# Designing a minibinder against an Alteromonadales orphan protein

The target is an orphan protein from Alteromonadales.

Target sequence: METTEITKAQLLALLTSWKLGEIDAEALQNWMVTHYDPPEVKIGTGEAEWTQEAMNIVMNEYEIAKIAKFRLDNAQYAIDFVNCIESNFNQTKHLFIQDGFSD

Starting minibinder: RLRKLWKGLSKEQKLSVKLEAKDILRDIYEELIKKIGRKPEFKEFLPYRIKVYLKLTREVIEEAKKNQ

In silico complex, binder last:
Amino acid sequence: METTEITKAQLLALLTSWKLGEIDAEALQNWMVTHYDPPEVKIGTGEAEWTQEAMNIVMNEYEIAKIAKFRLDNAQYAIDFVNCIESNFNQTKHLFIQDGFSD
Amino acid sequence: RLRKLWKGLSKEQKLSVKLEAKDILRDIYEELIKKIGRKPEFKEFLPYRIKVYLKLTREVIEEAKKNQ
């Protein structure tokens, strides 16, 4: 009965909770660890390919990053990336990857 | 393959694998950054995720057999 699908709405709700301070960094990472199950999980079923890719990138980064690198003010970069459209996928990815986790 | 073996794991075994995989994959990601001079693309990293999960899944299965 493990989660076999992660929806865009579920990930956005989690990221929003993180941004609002409703959960802490450890809770965010634990959610990623328990739900990001690459052998079975379906990510963003029905979403465009760039949205599915963004979701995978966001979940992977939060799963494996050191907790000390988590910054609350970077949560919006993750949210914007998950909400990307084809034309801004590369820009939102760059912002999340390079600026969102950097000091 | 990995999907078949993974389906055979209990909830507790899956969690154990996920927790250990996190630490190993963090080290691999950092090593890849050093090697290629940038963060790897997800498609470049995914094969490593599969390999680590497969290795750990096999180890859990073998350990369970020893305890039966």

All structures and binding effects described here come from computational prediction, not from laboratory measurement.

## Binder helix 2

Round 1 makes the replacements K18L and R26F. Binder K18 lies against target V33, T34 and D37 and hydrogen-bonds to the T34 backbone. Binder R26 rests on target I64 and K66 and hydrogen-bonds to the I64 backbone. In the prediction, the pair appears to compromise binding, so the starting design remains the parent sequence. L18 still touches T34 and D37, and F26 touches K66, but neither side chain can donate a hydrogen bond. That loss is a plausible cause, though the replacements cannot be judged separately.

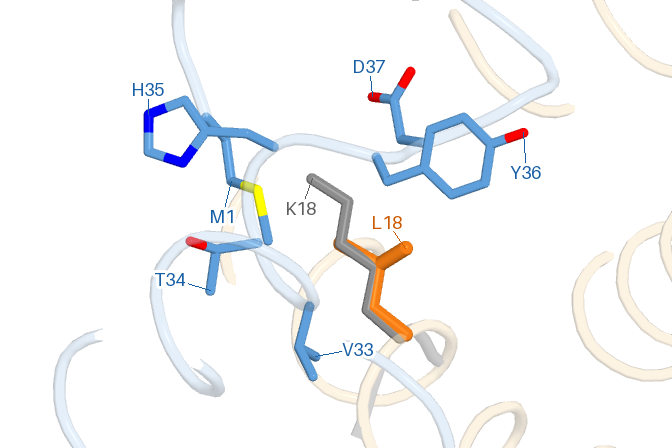
K18L near target V33, T34 and D37, with the old side chain gray, the new one orange and target residues blue. Only one of the repeated predictions is pictured each time, with dashes for its possible hydrogen bonds; the discussion ignores those that don't recur across predictions.

Round 2 combines K14Q and L19F. Binder K14 forms a salt bridge with target E40, and L19 touches target V33. With these replacements, predicted binding appears enhanced, and both enter the parent sequence. Q14 makes no lasting contact, while F19 covers target V33 and T34, and binder L15 also meets T34. The broader packing may outweigh the lost salt bridge, but neither replacement is tested alone.

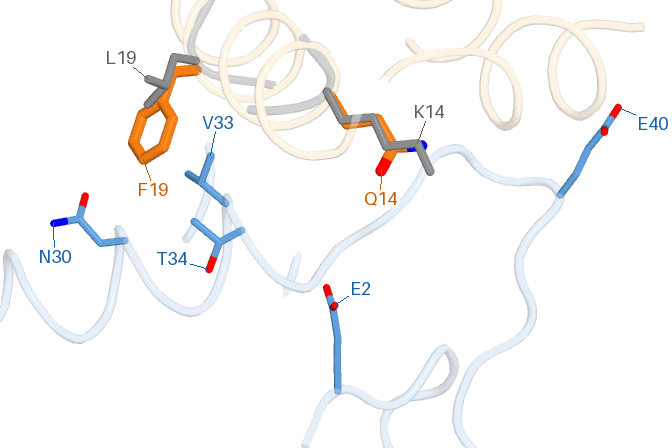
L19F and K14Q, with target N30, V33, T34 and E40.

## Binder helix 3 and its neighbours

Round 3 tries F42E in helix 3, where the binder's phenylalanine sits against target Y36, N56, I57 and N60. The replacement seems to hurt modelled binding and is dropped. E42 only grazes target P38 and N56, and binder E41 ends up near the like-charged target E53. A carboxylate is probably a poor substitute for a ring that covers nonpolar surface.

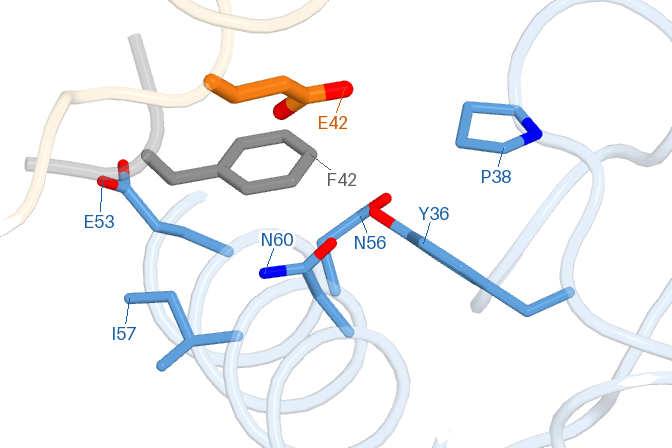
F42E, with target Y36, E53, N56, I57 and N60.

Round 4 removes the same ring from the same patch with F42D. Computationally, this binder compares unfavorably with the parent sequence, so F42 stays. D42 hydrogen-bonds to target N56 but loses the ring's packing. Both acidic replacements suggest that this patch prefers a large hydrophobic group, although they do not separate shape from charge.

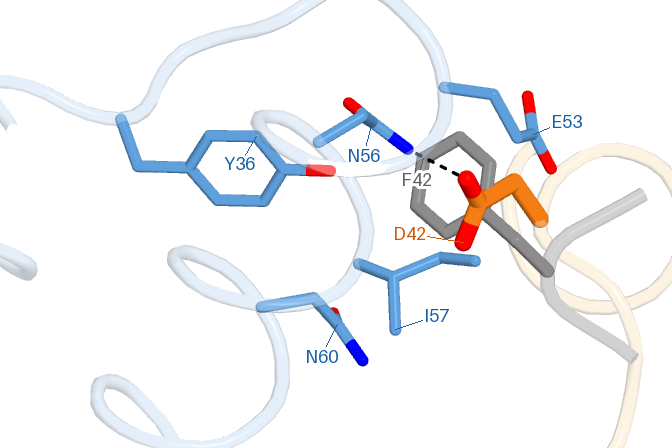
F42D beside target Y36, N56, I57 and N60.

Round 5 tests R49Q. Binder R49 leans on target Y36, hydrogen-bonds to N60 and forms a salt bridge with E63. Under R49Q, predicted binding is far worse, and the arginine is retained. Q49 hydrogen-bonds to Y36 and N60 and touches target P38, but the salt bridge is gone. Hydrogen bonding alone apparently cannot replace arginine's charge and reach.

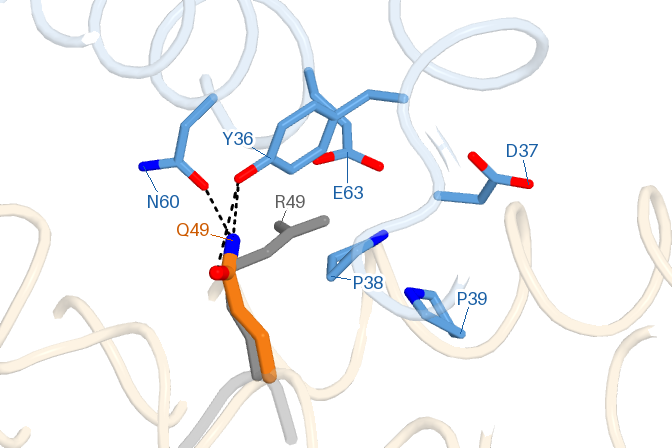
R49Q among target Y36, P38, N60 and E63.

Round 6 pairs K22Y in helix 2 with R49I. Binder K22 lies along target Q29, V33 and E63, while R49 engages target Y36, N60 and E63. The variant's affinity is estimated to be far lower than that of the parent sequence, and it is discarded. No reliable bound arrangement emerges, so its contacts cannot be described. Removing positive charge near E63 would fit the R49Q result, but the tyrosine may also contribute.

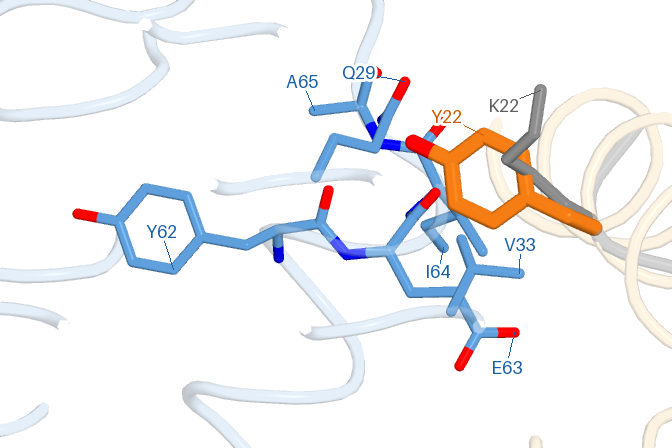
K22Y, with the variant laid onto the earlier design's pose, near target Q29, V33 and E63.

Round 7 makes Y53G, removing a helix 3 ring that rests on target P38. According to the model, this appears to weaken binding, and Y53 is kept. G53 has no stable target contact, and binder W6 also leaves P38. Aromatic rings pack well against proline, so lost packing is a likely cost. Glycine may also loosen the helix.

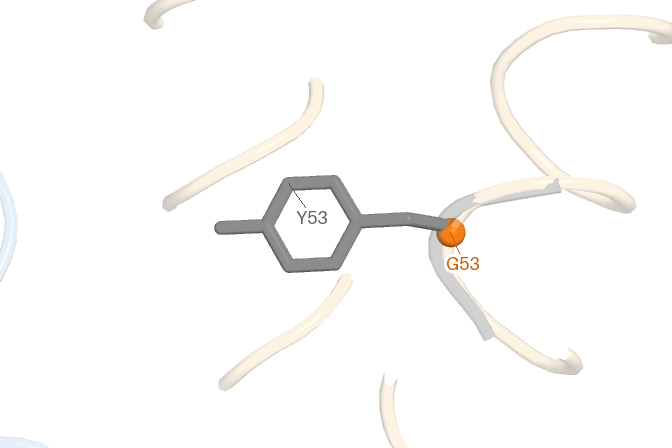
Y53G, with the old binder laid onto the new pose and no target residue close enough to draw.

Round 8 combines K18L with E41Y, in the loop before helix 3. Binder K18 touches target V33, hydrogen-bonds to the T34 backbone and now forms a salt bridge with D37. Binder E41 pairs with target K93. In the presence of both replacements, computed binding appears diminished, and neither is kept. L18 retains only packing on T34 and D37, while Y41 finds no steady partner. Lost charge pairing may explain this, though K18L again comes with a second change and cannot take the blame alone.

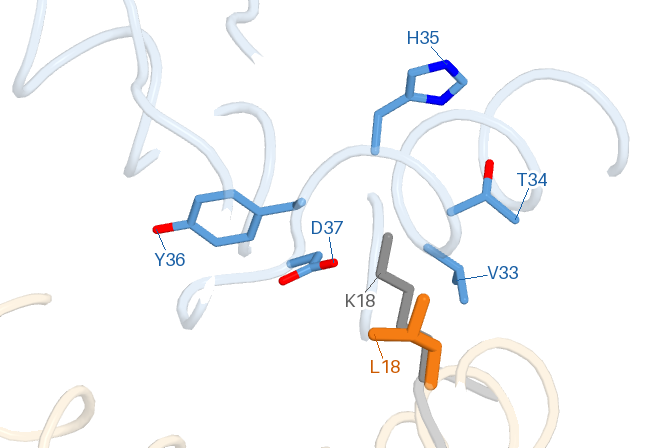
K18L beside the target stretch from V33 to D37.

Round 9 introduces F45S in helix 3, where the binder's ring lies on target N60 and I64. The change seems to hurt predicted binding and is set aside. S45 merely brushes N60, and binder Y29 stops packing against target E61. Serine is probably too small and polar to cover this surface.

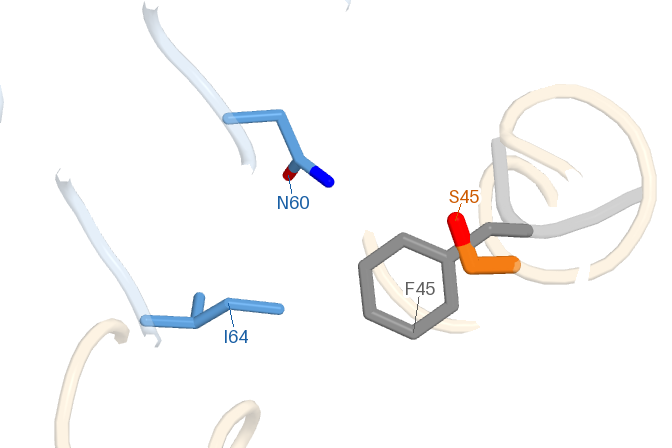
F45S, with target N60 and I64.

## The target loop around P39 and the binder's N-terminus

Round 10 tests I50R in helix 3, where binder I50 touches target P39. Computationally, this binder compares favorably with the parent sequence, and I50R is carried forward. R50 lies against target E40 and forms a salt bridge with it, while binder L2 gains contact with E40 and R49 with P39. Arginine likely suits this acidic loop because it offers both a long chain for packing and a complementary charge.

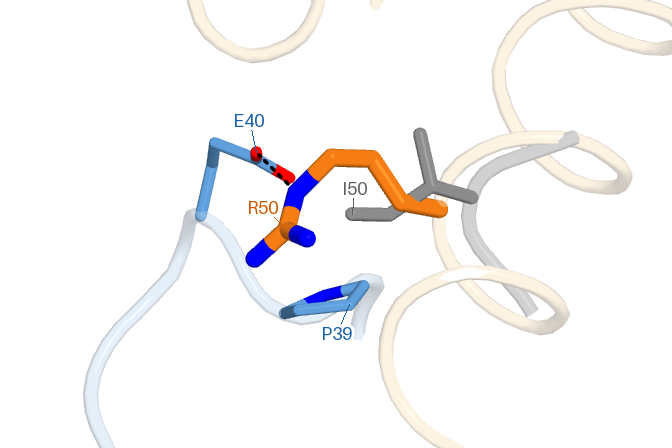
I50R, with target P39 and E40.

Round 11 makes R1S at the binder's N-terminus, where R1 has no persistent contact with the target. Under R1S, binding is predicted to be better, and the serine joins the parent sequence. S1 has no persistent contact either, so the contacts do not explain the gain.

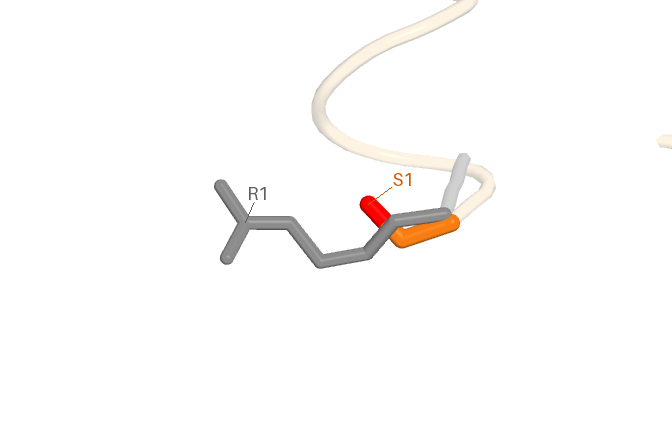
R1S, with no target residue near enough to be drawn.

Round 12 tries Y53M, exchanging the binder ring on target P38 for a flexible chain. The variant's estimated affinity is far below that of the parent sequence, so Y53 remains. M53 only skims target D37. Binder W6 also loses P38, and K18 loses its salt bridge to D37. Hydrophobic character alone seems insufficient to reproduce the ring's fit.

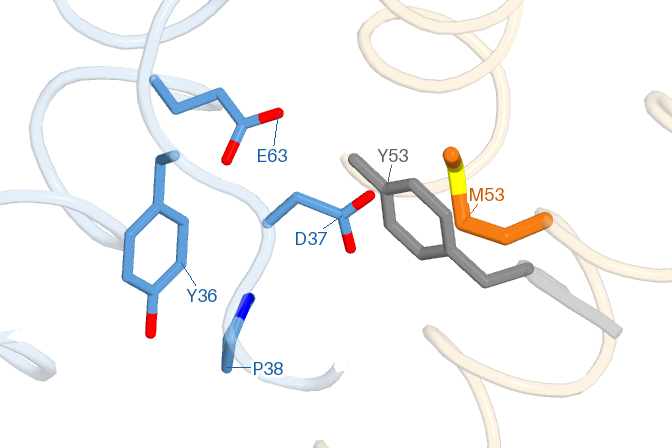
Y53M near target Y36, D37, P38 and E63.

Round 13 combines L2V in helix 1 with L46F in helix 3. Binder L2 touches target E40, and L46 touches target P39. In the calculation, the pair appears to compromise binding severely, and it is rejected. V2 now meets P39 and F46 meets target P38, while binder R50 loses its salt bridge to E40. The altered side-chain sizes may shift how the binder seats against the loop, but either replacement could be responsible.

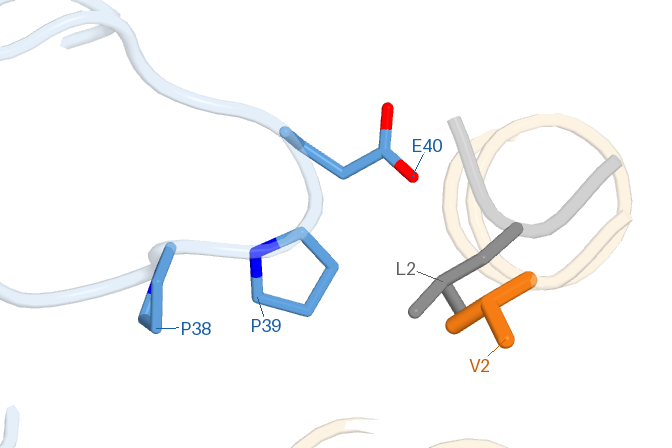
L2V beside target P38, P39 and E40.

## The aromatic side chains of binder helices 2 and 3

Round 14 tests F45T at the binder ring covering target N60 and I64. With threonine present, modelled binding appears greatly diminished, and F45 is retained. T45 makes no lasting contact, and binder K39 loses its hydrogen bond to the target I97 backbone. As with serine, a small polar residue probably cannot fill the space. Why threonine fares so poorly is less clear, as the parent sequence has also changed since F45S.

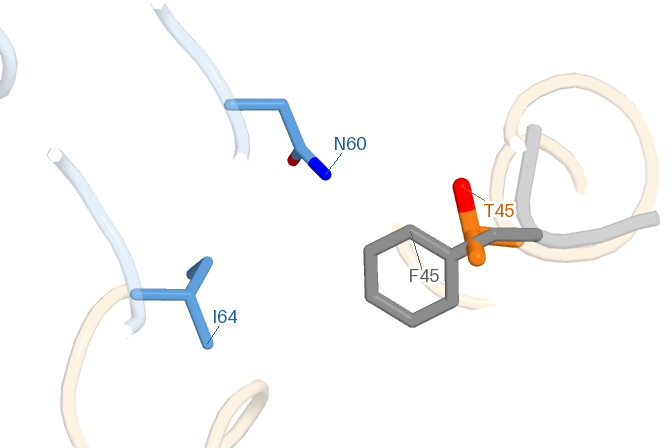
F45T, with target N60 and I64.

Round 15 pairs F19M with Y53V. Binder F19 covers target V33 and T34, and Y53 rests on target P38. The pair seems neutral for predicted binding, and the parent sequence stands. M19 keeps only V33, and V53 has no steady contact. Binder K18 trades its hydrogen bond to T34 for bonds to the target V33 and Y36 backbones and a salt bridge with E63. This rearrangement may offset the lost packing.

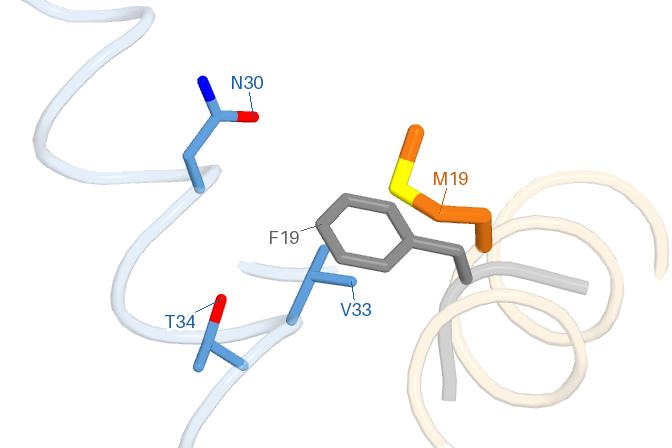
F19M, with target N30, V33 and T34.

Round 16 makes Y53V alone, again taking the binder's ring off target P38. Computationally, this binder compares very unfavorably with the parent sequence and is not kept. V53 has no stable partner, binder W6 loses P38, and K18 does not gain the bonds seen in round 15. F19M therefore appears to compensate for Y53V, perhaps by letting K18 move. The cost of a replacement can depend on residues in another helix.

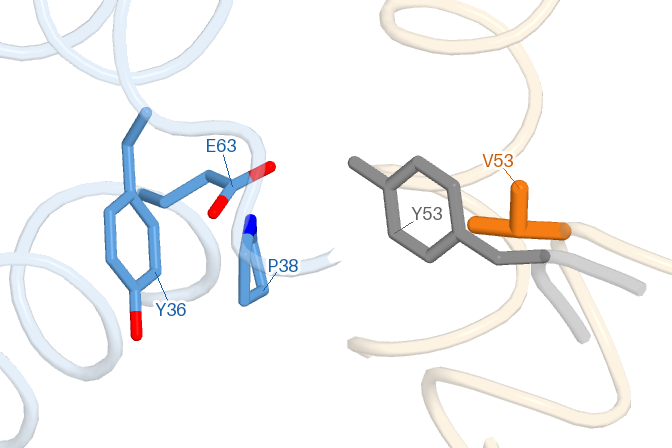
Y53V near target Y36, P38 and E63.

## The whole interface

The best design is the parent sequence established in round 11, carrying R1S, K14Q, L19F and I50R. It is predicted to bind far better than the starting design, and its interface is modelled with confidence.

Final minibinder: SLRKLWKGLSKEQQLSVKFEAKDILRDIYEELIKKIGRKPEFKEFLPYRRKVYLKLTREVIEEAKKNQ

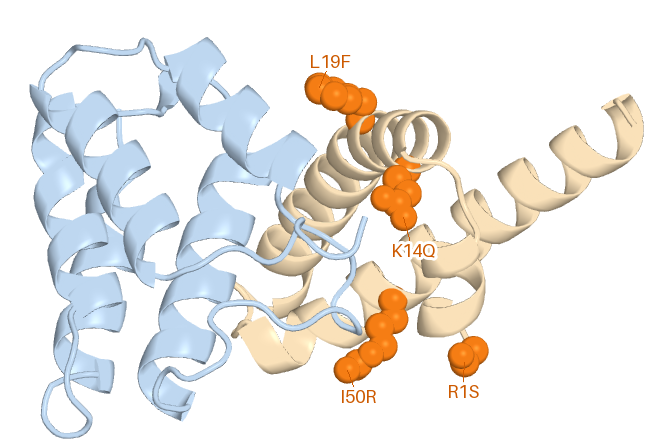
The final complex, with the target pale blue, the binder pale orange and the side chains that differ from the start as orange spheres.

The predictions favor large hydrophobic rings on binder helix 3: F42 against target N56, I57 and N60, F45 against N60 and I64, and Y53 against P38. On helix 2, F19 over target V33 and T34 is favored too, although its gain is seen only together with K14Q.

They also favor long, positive side chains facing the target's acidic residues. The clearest cases are binder R49 with target E63 and binder R50 with target E40. Binder K18, R26 and E41 add polar contacts, and L2 and L46 fit against the target loop, but the evidence for these comes from paired replacements. Binder Y29 and K39 engage target E61 and remain untested. Serine is preferred to arginine at binder position 1, for no evident structural reason.

The predictions argue against acidic residues at binder position 42, small polar residues at 45, loss of the arginine at 49, and L2V together with L46F. They also disfavor removing the ring at 53, a loss tolerated only when F19M accompanies Y53V.